A methionine on the last strand of a universal stress protein from Paenibacillus lies at the centre of the site studied here, with helices and loops around it. The binder is a 64-residue miniprotein. All structures and binding outcomes below are computational predictions, not experimental measurements.

Target: MAISHVLVPYDGSMHSQKALERGAALAQSLQAELEILYVDSATVDELRQPLIMTSSELEIYFDHKEDEIRRNLREMISKIPDARTVILYGSAAKGIVEYAQQSQPDLIVMGSRGLSTMSEMVLGSVSRYVTQRAQAPVMIIK

Starting design: MPDEHTVQVTFPFPAKDPGGDEPRYAIHVPARYDPREESEAEALARAREIYLELVRQAGLEPAN

Predicted starting complex, target first:
Amino acid sequence: MAISHVLVPYDGSMHSQKALERGAALAQSLQAELEILYVDSATVDELRQPLIMTSSELEIYFDHKEDEIRRNLREMISKIPDARTVILYGSAAKGIVEYAQQSQPDLIVMGSRGLSTMSEMVLGSVSRYVTQRAQAPVMIIK
Amino acid sequence: MPDEHTVQVTFPFPAKDPGGDEPRYAIHVPARYDPREESEAEALARAREIYLELVRQAGLEPAN
């Protein structure tokens, strides 16, 4: 078994930045493909309000959102050669699991939340959902 | 598959020694199995083998 495809879910948080740094270093060391999966849940929340838009207005709206997201990611991505970036909209937890089922990564690298005061490990809801349902191994970075 | 079971094995973070500024890892390994052909114990052993191979390729120290 060879690690040739590393998937890193990323949402811009400090936890996801740490995971991306480690996943990128690992992929480079193994000469594996690095795929960054950016999941934007904020756009879905914006569209929950009653909206009256034509289909062409919706298309322009999402094109602008994608440009904004890629612009915000450009500085981070420029530091990671040969990374492929995929943008998903909607639920991060379900989106990550569904994307991984289709793309079949060898390893998912994700961040976690901080530790509790009782030495118990506390995972965020997304990380917990993914570790419970993903078909690929999941490495959690602290 | 409706007849398959899954065990989820979590391999804990490595000990701090030799610790440094290196981040800590925990690795969760799913192992799906058909209980008609493989026991839970066999699936857990297979998950451990997957873990050891991942650690070897990643250049990490295995947890015991």

The binder's second strand pairs with the target's last: the backbones of binder R24, A26 and H28 hydrogen-bond to those of target K142, I140 and V138, respectively. Binder I27 rests against the central methionine, M139, while L54 and Q57 in the binder's helix meet the target's N-terminus. Each round edits the best design so far and is compared with it.

## Round 1: A26W

With A26W, the modelled interface deteriorates. Binder A26 pairs through its backbone with target I140, and the tryptophan variant has no reliable docking position. The large ring may be hard to accommodate where the strands meet, and alanine stays.

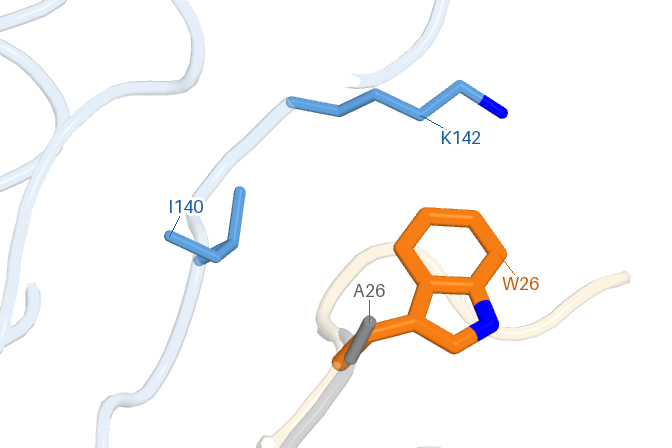
A26W near target I140 and K142, with the old side chain gray, the new one orange and the target's residues blue. Only one of the repeated predictions is pictured each time, with dashes for its possible hydrogen bonds; the discussion ignores those that don't recur across predictions.

## Round 2: I27M/H28F

The pair I27M/H28F comes out ahead in the prediction. On the binder's second strand, M27 touches target M139 as isoleucine did. F28 keeps histidine's contact with target T131 and its backbone bond to V138, and also reaches I140, while binder V29 gains contact with target P137. A nonpolar ring plausibly suits this surface, but the round cannot separate the edits. Both are carried forward.

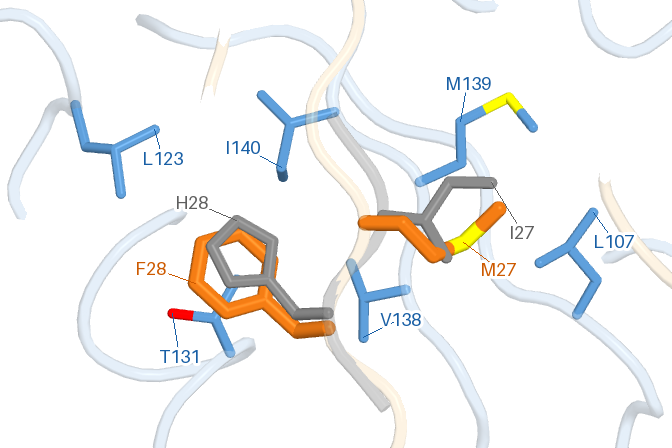
I27M/H28F among target L123, T131, V138, M139 and I140.

## Round 3: F28R

F28R has a negative predicted effect. Arginine still meets target T131 and pairs with V138, but the I140 contact disappears, as does binder Q8's hydrogen bond to the T131 backbone. A flexible, charged chain probably covers this patch less well than the ring, which is retained.

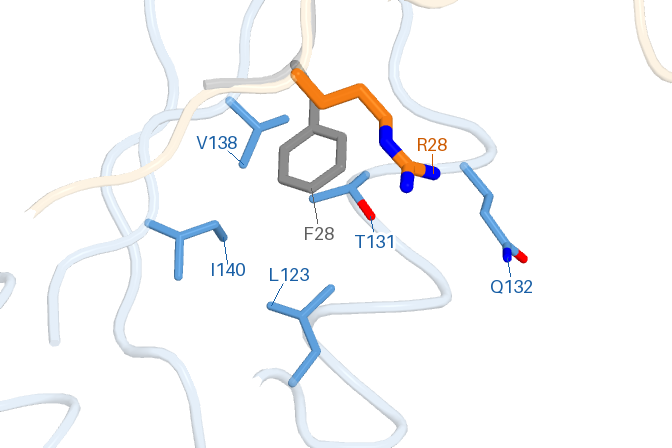
F28R beside target L123, T131, V138 and I140.

## Round 4: L60R

After L60R, the modelled interface deteriorates sharply. L60, in the loop after the binder's helix, lies against target M139, whereas the variant cannot be placed with confidence. Charge next to the greasy methionine is a likely cause, and the edit is dropped.

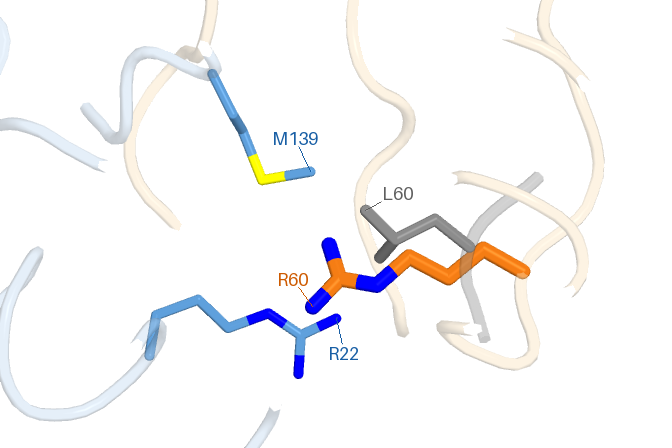
L60R near target R22 and M139, with the variant laid onto the earlier design's pose.

## Round 5: R32G

R32G leaves the prediction essentially unchanged. Binder R32, on the second strand, only grazes target Q135, and glycine makes no lasting contact. The side chain appears to contribute little, and the best design so far stands.

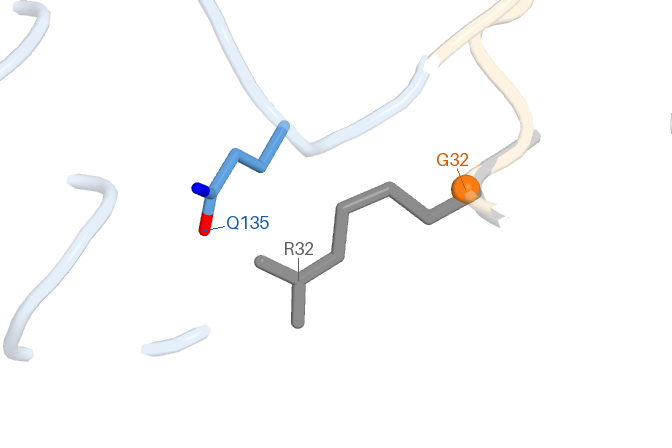
R32G beside target Q135.

## Round 6: F28M

F28M comes out far behind in the prediction. Binder F28 covers target T131 and I140, but methionine leaves the docking uncertain. Since methionine is also nonpolar, the ring's flat, rigid shape seems to matter, and phenylalanine remains.

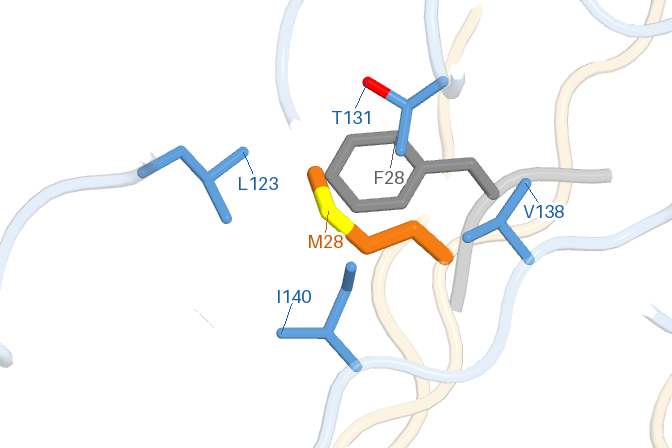
F28M among target L123, T131, V138 and I140.

## Round 7: V9R

The modelled interface improves with V9R. Neither valine nor arginine at this position on the binder's first strand touches the target consistently, so contacts do not explain the gain. R9 joins the best design so far.

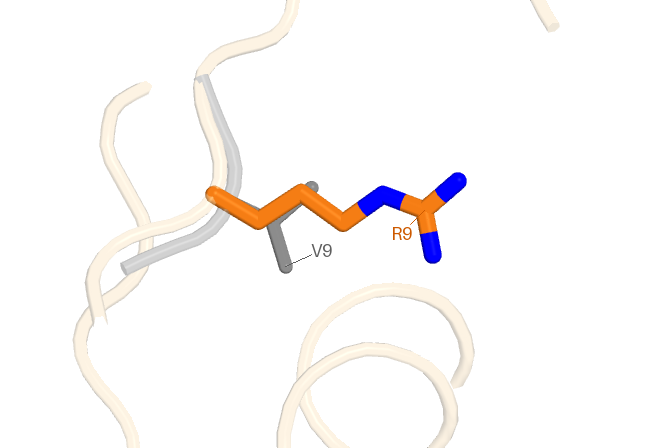
V9R, with no target residue close enough to be drawn.

## Round 8: Y25N

For Y25N, the predicted effect is strongly negative. Y25, on the binder's pairing strand, leans on target M139, and with asparagine no dependable complex emerges. A short polar amide probably cannot replace the broad face that tyrosine offers the methionine. The edit is discarded.

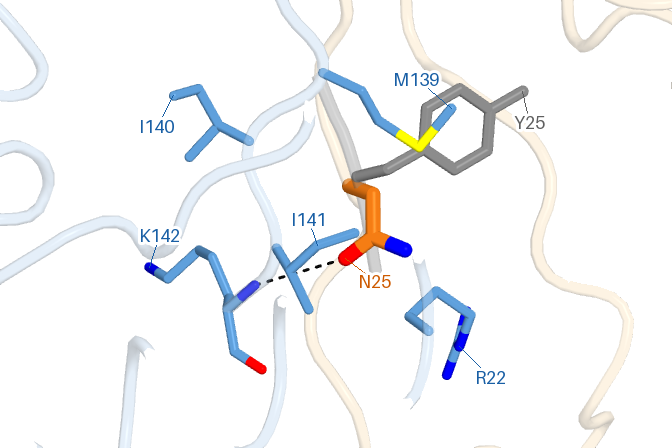
Y25N near target R22, M139 and I141.

## Round 9: Y25S

Y25S also falls far behind in the prediction, with no settled binding position. Serine has a hydroxyl, like tyrosine, but no ring to lay against target M139. This points to the ring as the useful part of binder Y25, which stays.

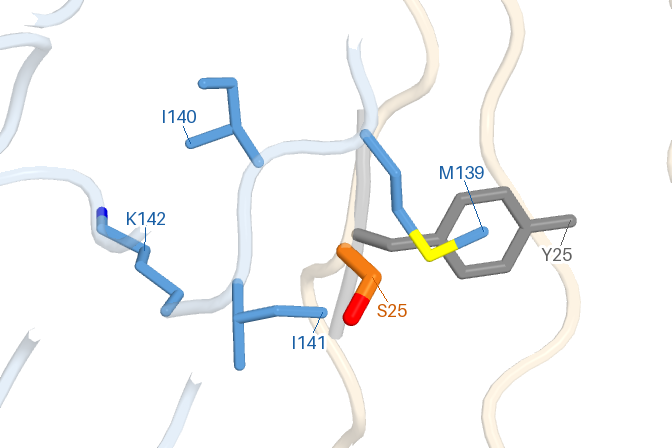
Y25S near target M139, I140 and I141.

## Round 10: R24A/F28M

Under R24A/F28M, the modelled interface deteriorates greatly. Binder R24 pairs with and lies against target K142, bringing like charges close. Alanine would remove that repulsion, yet the variant has no trustworthy placement. F28M alone has a similar result, so the effect of R24A remains unknown. Neither edit is kept.

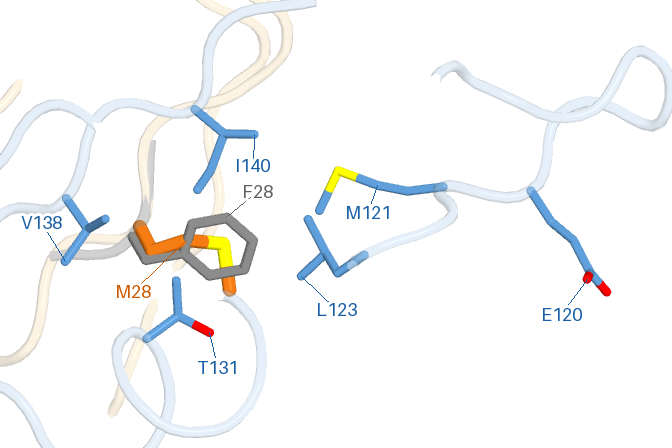
F28M from the R24A/F28M variant, near target L123, T131, V138 and I140.

## Round 11: F13L

F13L comes out behind in the prediction. From the binder's first strand, F13 reaches target I140 and K142. Leucine holds neither contact, and binder R24 also stops packing against K142. The smaller side chain may lack the necessary reach, so F13 is retained.

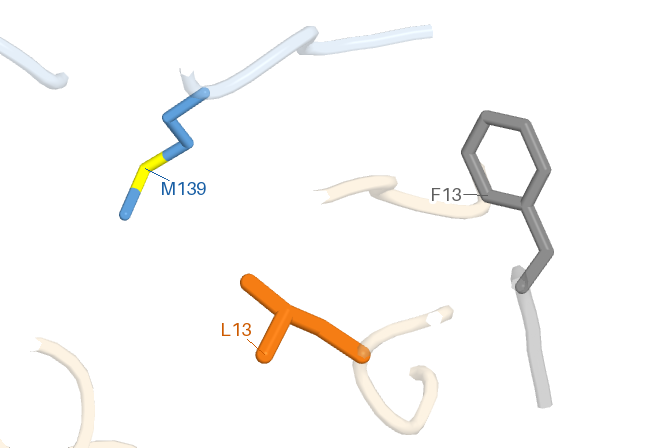
F13L with target M139, the old binder laid onto the new pose.

## Round 12: P23I/M27L

The predicted effect of P23I/M27L is strongly negative. Binder P23, in the loop before the pairing strand, touches target R22, and binder M27 touches target M139; the variant's position is unresolved. Losing proline's rigidity or changing shape beside the methionine could be responsible, and both edits are dropped.

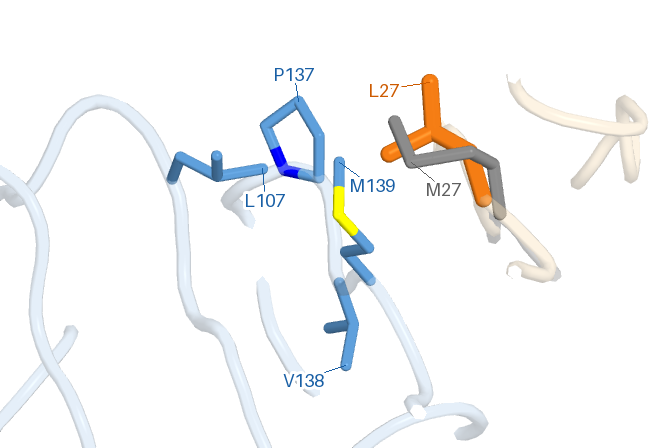
M27L from the P23I/M27L variant, near target L107, P137, V138 and M139.

## Round 13: A58G

With A58G, the modelled interface deteriorates. A58, in the binder's helix, sits against target L26, whereas glycine only brushes L26 and L30. Removing the methyl group probably loosens this nonpolar contact, and glycine also tends to destabilize helices. Alanine stays.

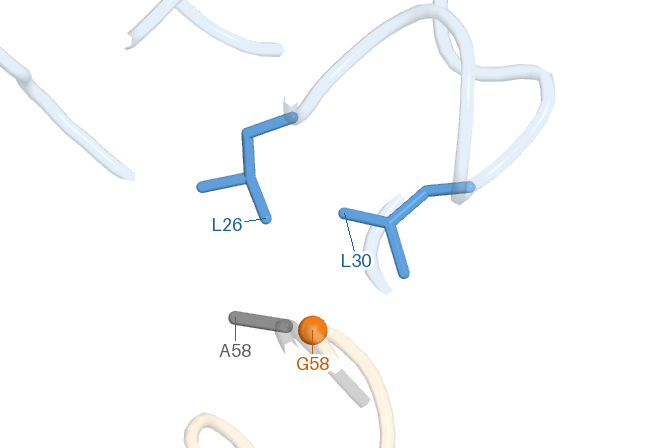
A58G facing target L26 and L30.

## Round 14: M1P

M1P comes out ahead in the prediction. The binder's first residue makes no persistent target contact as either methionine or proline, so the contacts offer no reason. The edit is carried forward.

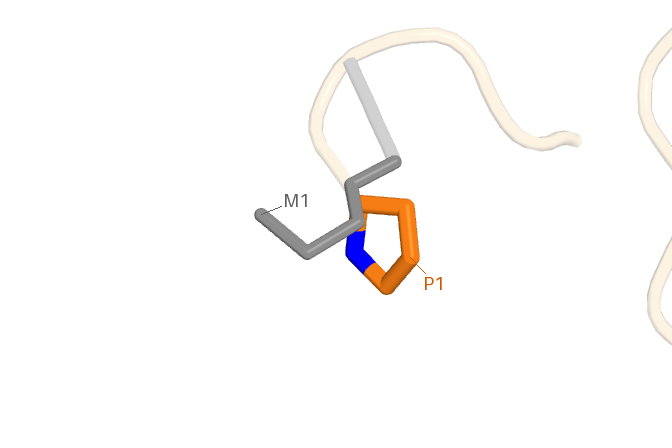
M1P, with no target residue near enough to be shown.

## Round 15: T6Y/A26H

T6Y/A26H has a large negative effect in the prediction. Binder T6, in a loop, skims target Q135, and binder A26 pairs with target I140; the variant finds no convincing placement. Bulk at position 26 would fit the result of round 1, but Y6 may contribute too. Both edits are set aside.

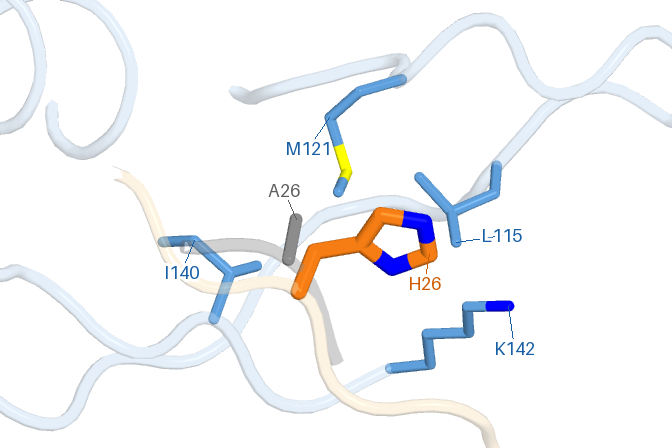
A26H from the T6Y/A26H variant, near target L115, M121, I140 and K142.

## Round 16: E53R

E53R comes out behind in the prediction. In the binder's helix, glutamate makes only glancing contact with target M1, and arginine settles against it. However, binder L54 loses target M1, Q57 loses target A2, and P30 loses target P137. The new contact seems to come at the expense of existing ones, so E53 remains.

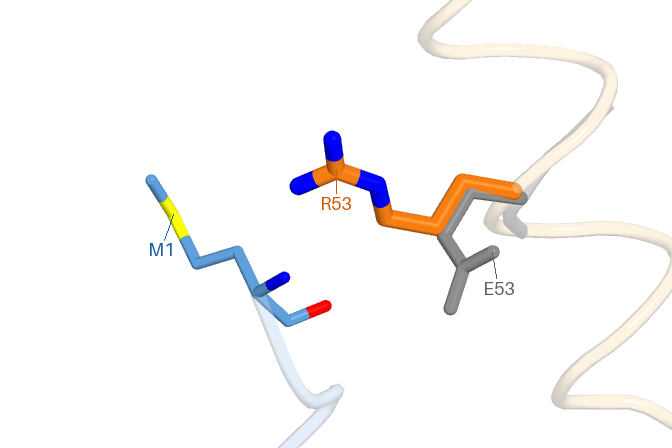
E53R beside target M1.

## Round 17: Y25T/E53F

The modelled interface deteriorates severely with Y25T/E53F, and the docking becomes uncertain. Threonine removes the binder ring that covers target M139, while phenylalanine adds bulk near target M1. The earlier edits at position 25 make Y25T the likelier cause, although E53F is untested alone. Neither is kept.

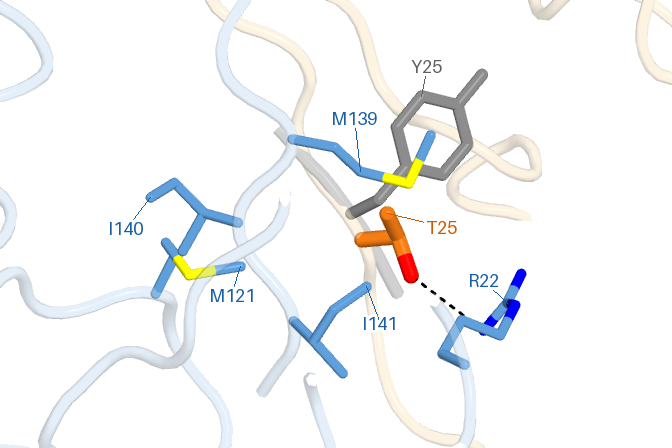
Y25T from the Y25T/E53F variant, near target R22, M139 and I141.

## Round 18: M27I

With M27I, the modelled interface improves greatly. The restored isoleucine keeps the contact with target M139 but gives up methionine's contact with target L107. Binder Y25 gains target R22 and I141, binder Q8 moves its hydrogen bond from the target backbone at T131 to A134, and binder F13 leaves target I140 and K142.

Isoleucine's branched side chain favors strand geometry and may seat the pairing strand better. The result also suggests that H28F supplied the gain in round 2, although the background has changed since then. I27 is carried forward.

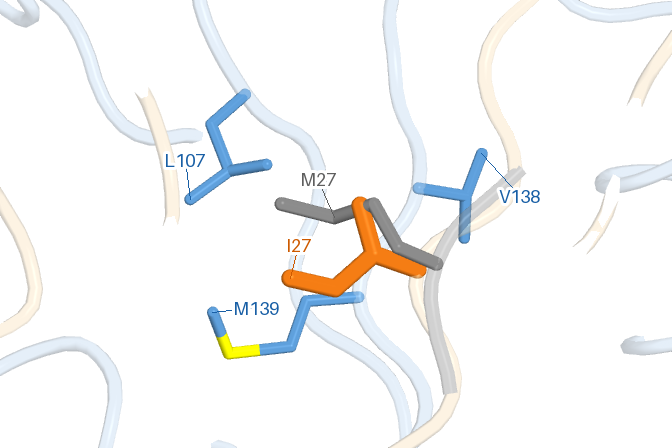
M27I beside target L107, V138 and M139.

## Round 19: A26W/P30K

A26W/P30K comes out far behind in the prediction. On the binder's pairing strand, W26 keeps alanine's backbone bond to target I140 and its contact with M121, and adds K142. K30 trades proline's packing against target Q135, A136 and P137 for hydrogen bonds to the backbone of Q132, R133 and A134, while binder Q8 loses its bond to A134. Lysine may compete with Q8, but A26W is also unfavorable alone in round 1, so the loss cannot be apportioned. Both edits are dropped.

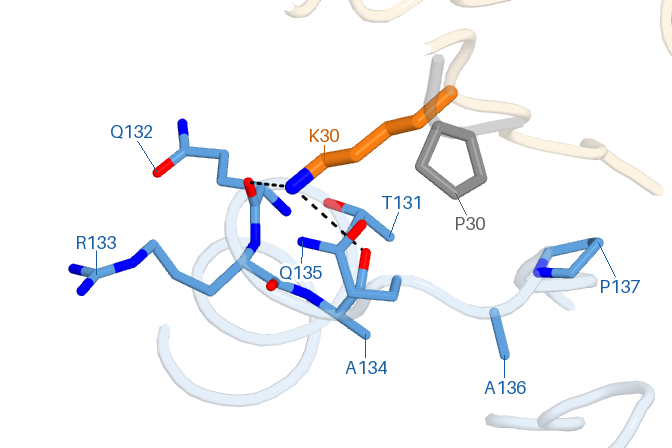
P30K from the A26W/P30K variant, beside target residues T131 to P137.

## The final design

The overall best is the design from round 18: PPDEHTVQRTFPFPAKDPGGDEPRYAIFVPARYDPREESEAEALARAREIYLELVRQAGLEPAN

It differs from the start by M1P/V9R/H28F, comes out far ahead of it in the prediction, and has a confidently modelled interface.

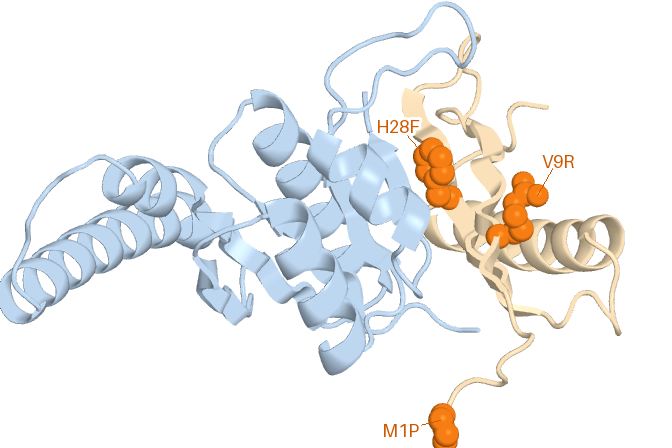
The final complex, with the target pale blue, the binder pale orange and side chains that differ from the start as orange spheres.

## What the target wants

The predictions favor a binder strand whose backbone pairs with target K142, I140 and V138 through positions 24, 26 and 28. Around target M139, they favor the aromatic Y25, the branched I27 and the nonpolar L60. Position 26 does best with a small alanine, and position 28 with phenylalanine against target L123, T131 and I140.

At the edges, the favored design places P30 against target Q135 to P137, lets Q8 hydrogen-bond to the nearby backbone of target A134, and sets L54 and Q57 against the target's N-terminus. The predictions also prefer alanine to glycine at binder position 58 and phenylalanine to leucine at 13, although F13 no longer contacts the target in the final model.

They disfavor small polar residues at 25, tryptophan at 26, long flexible chains at 27 and 28, and arginine at 53 or 60. An added contact is no guarantee of better predicted binding, especially when existing ones are lost.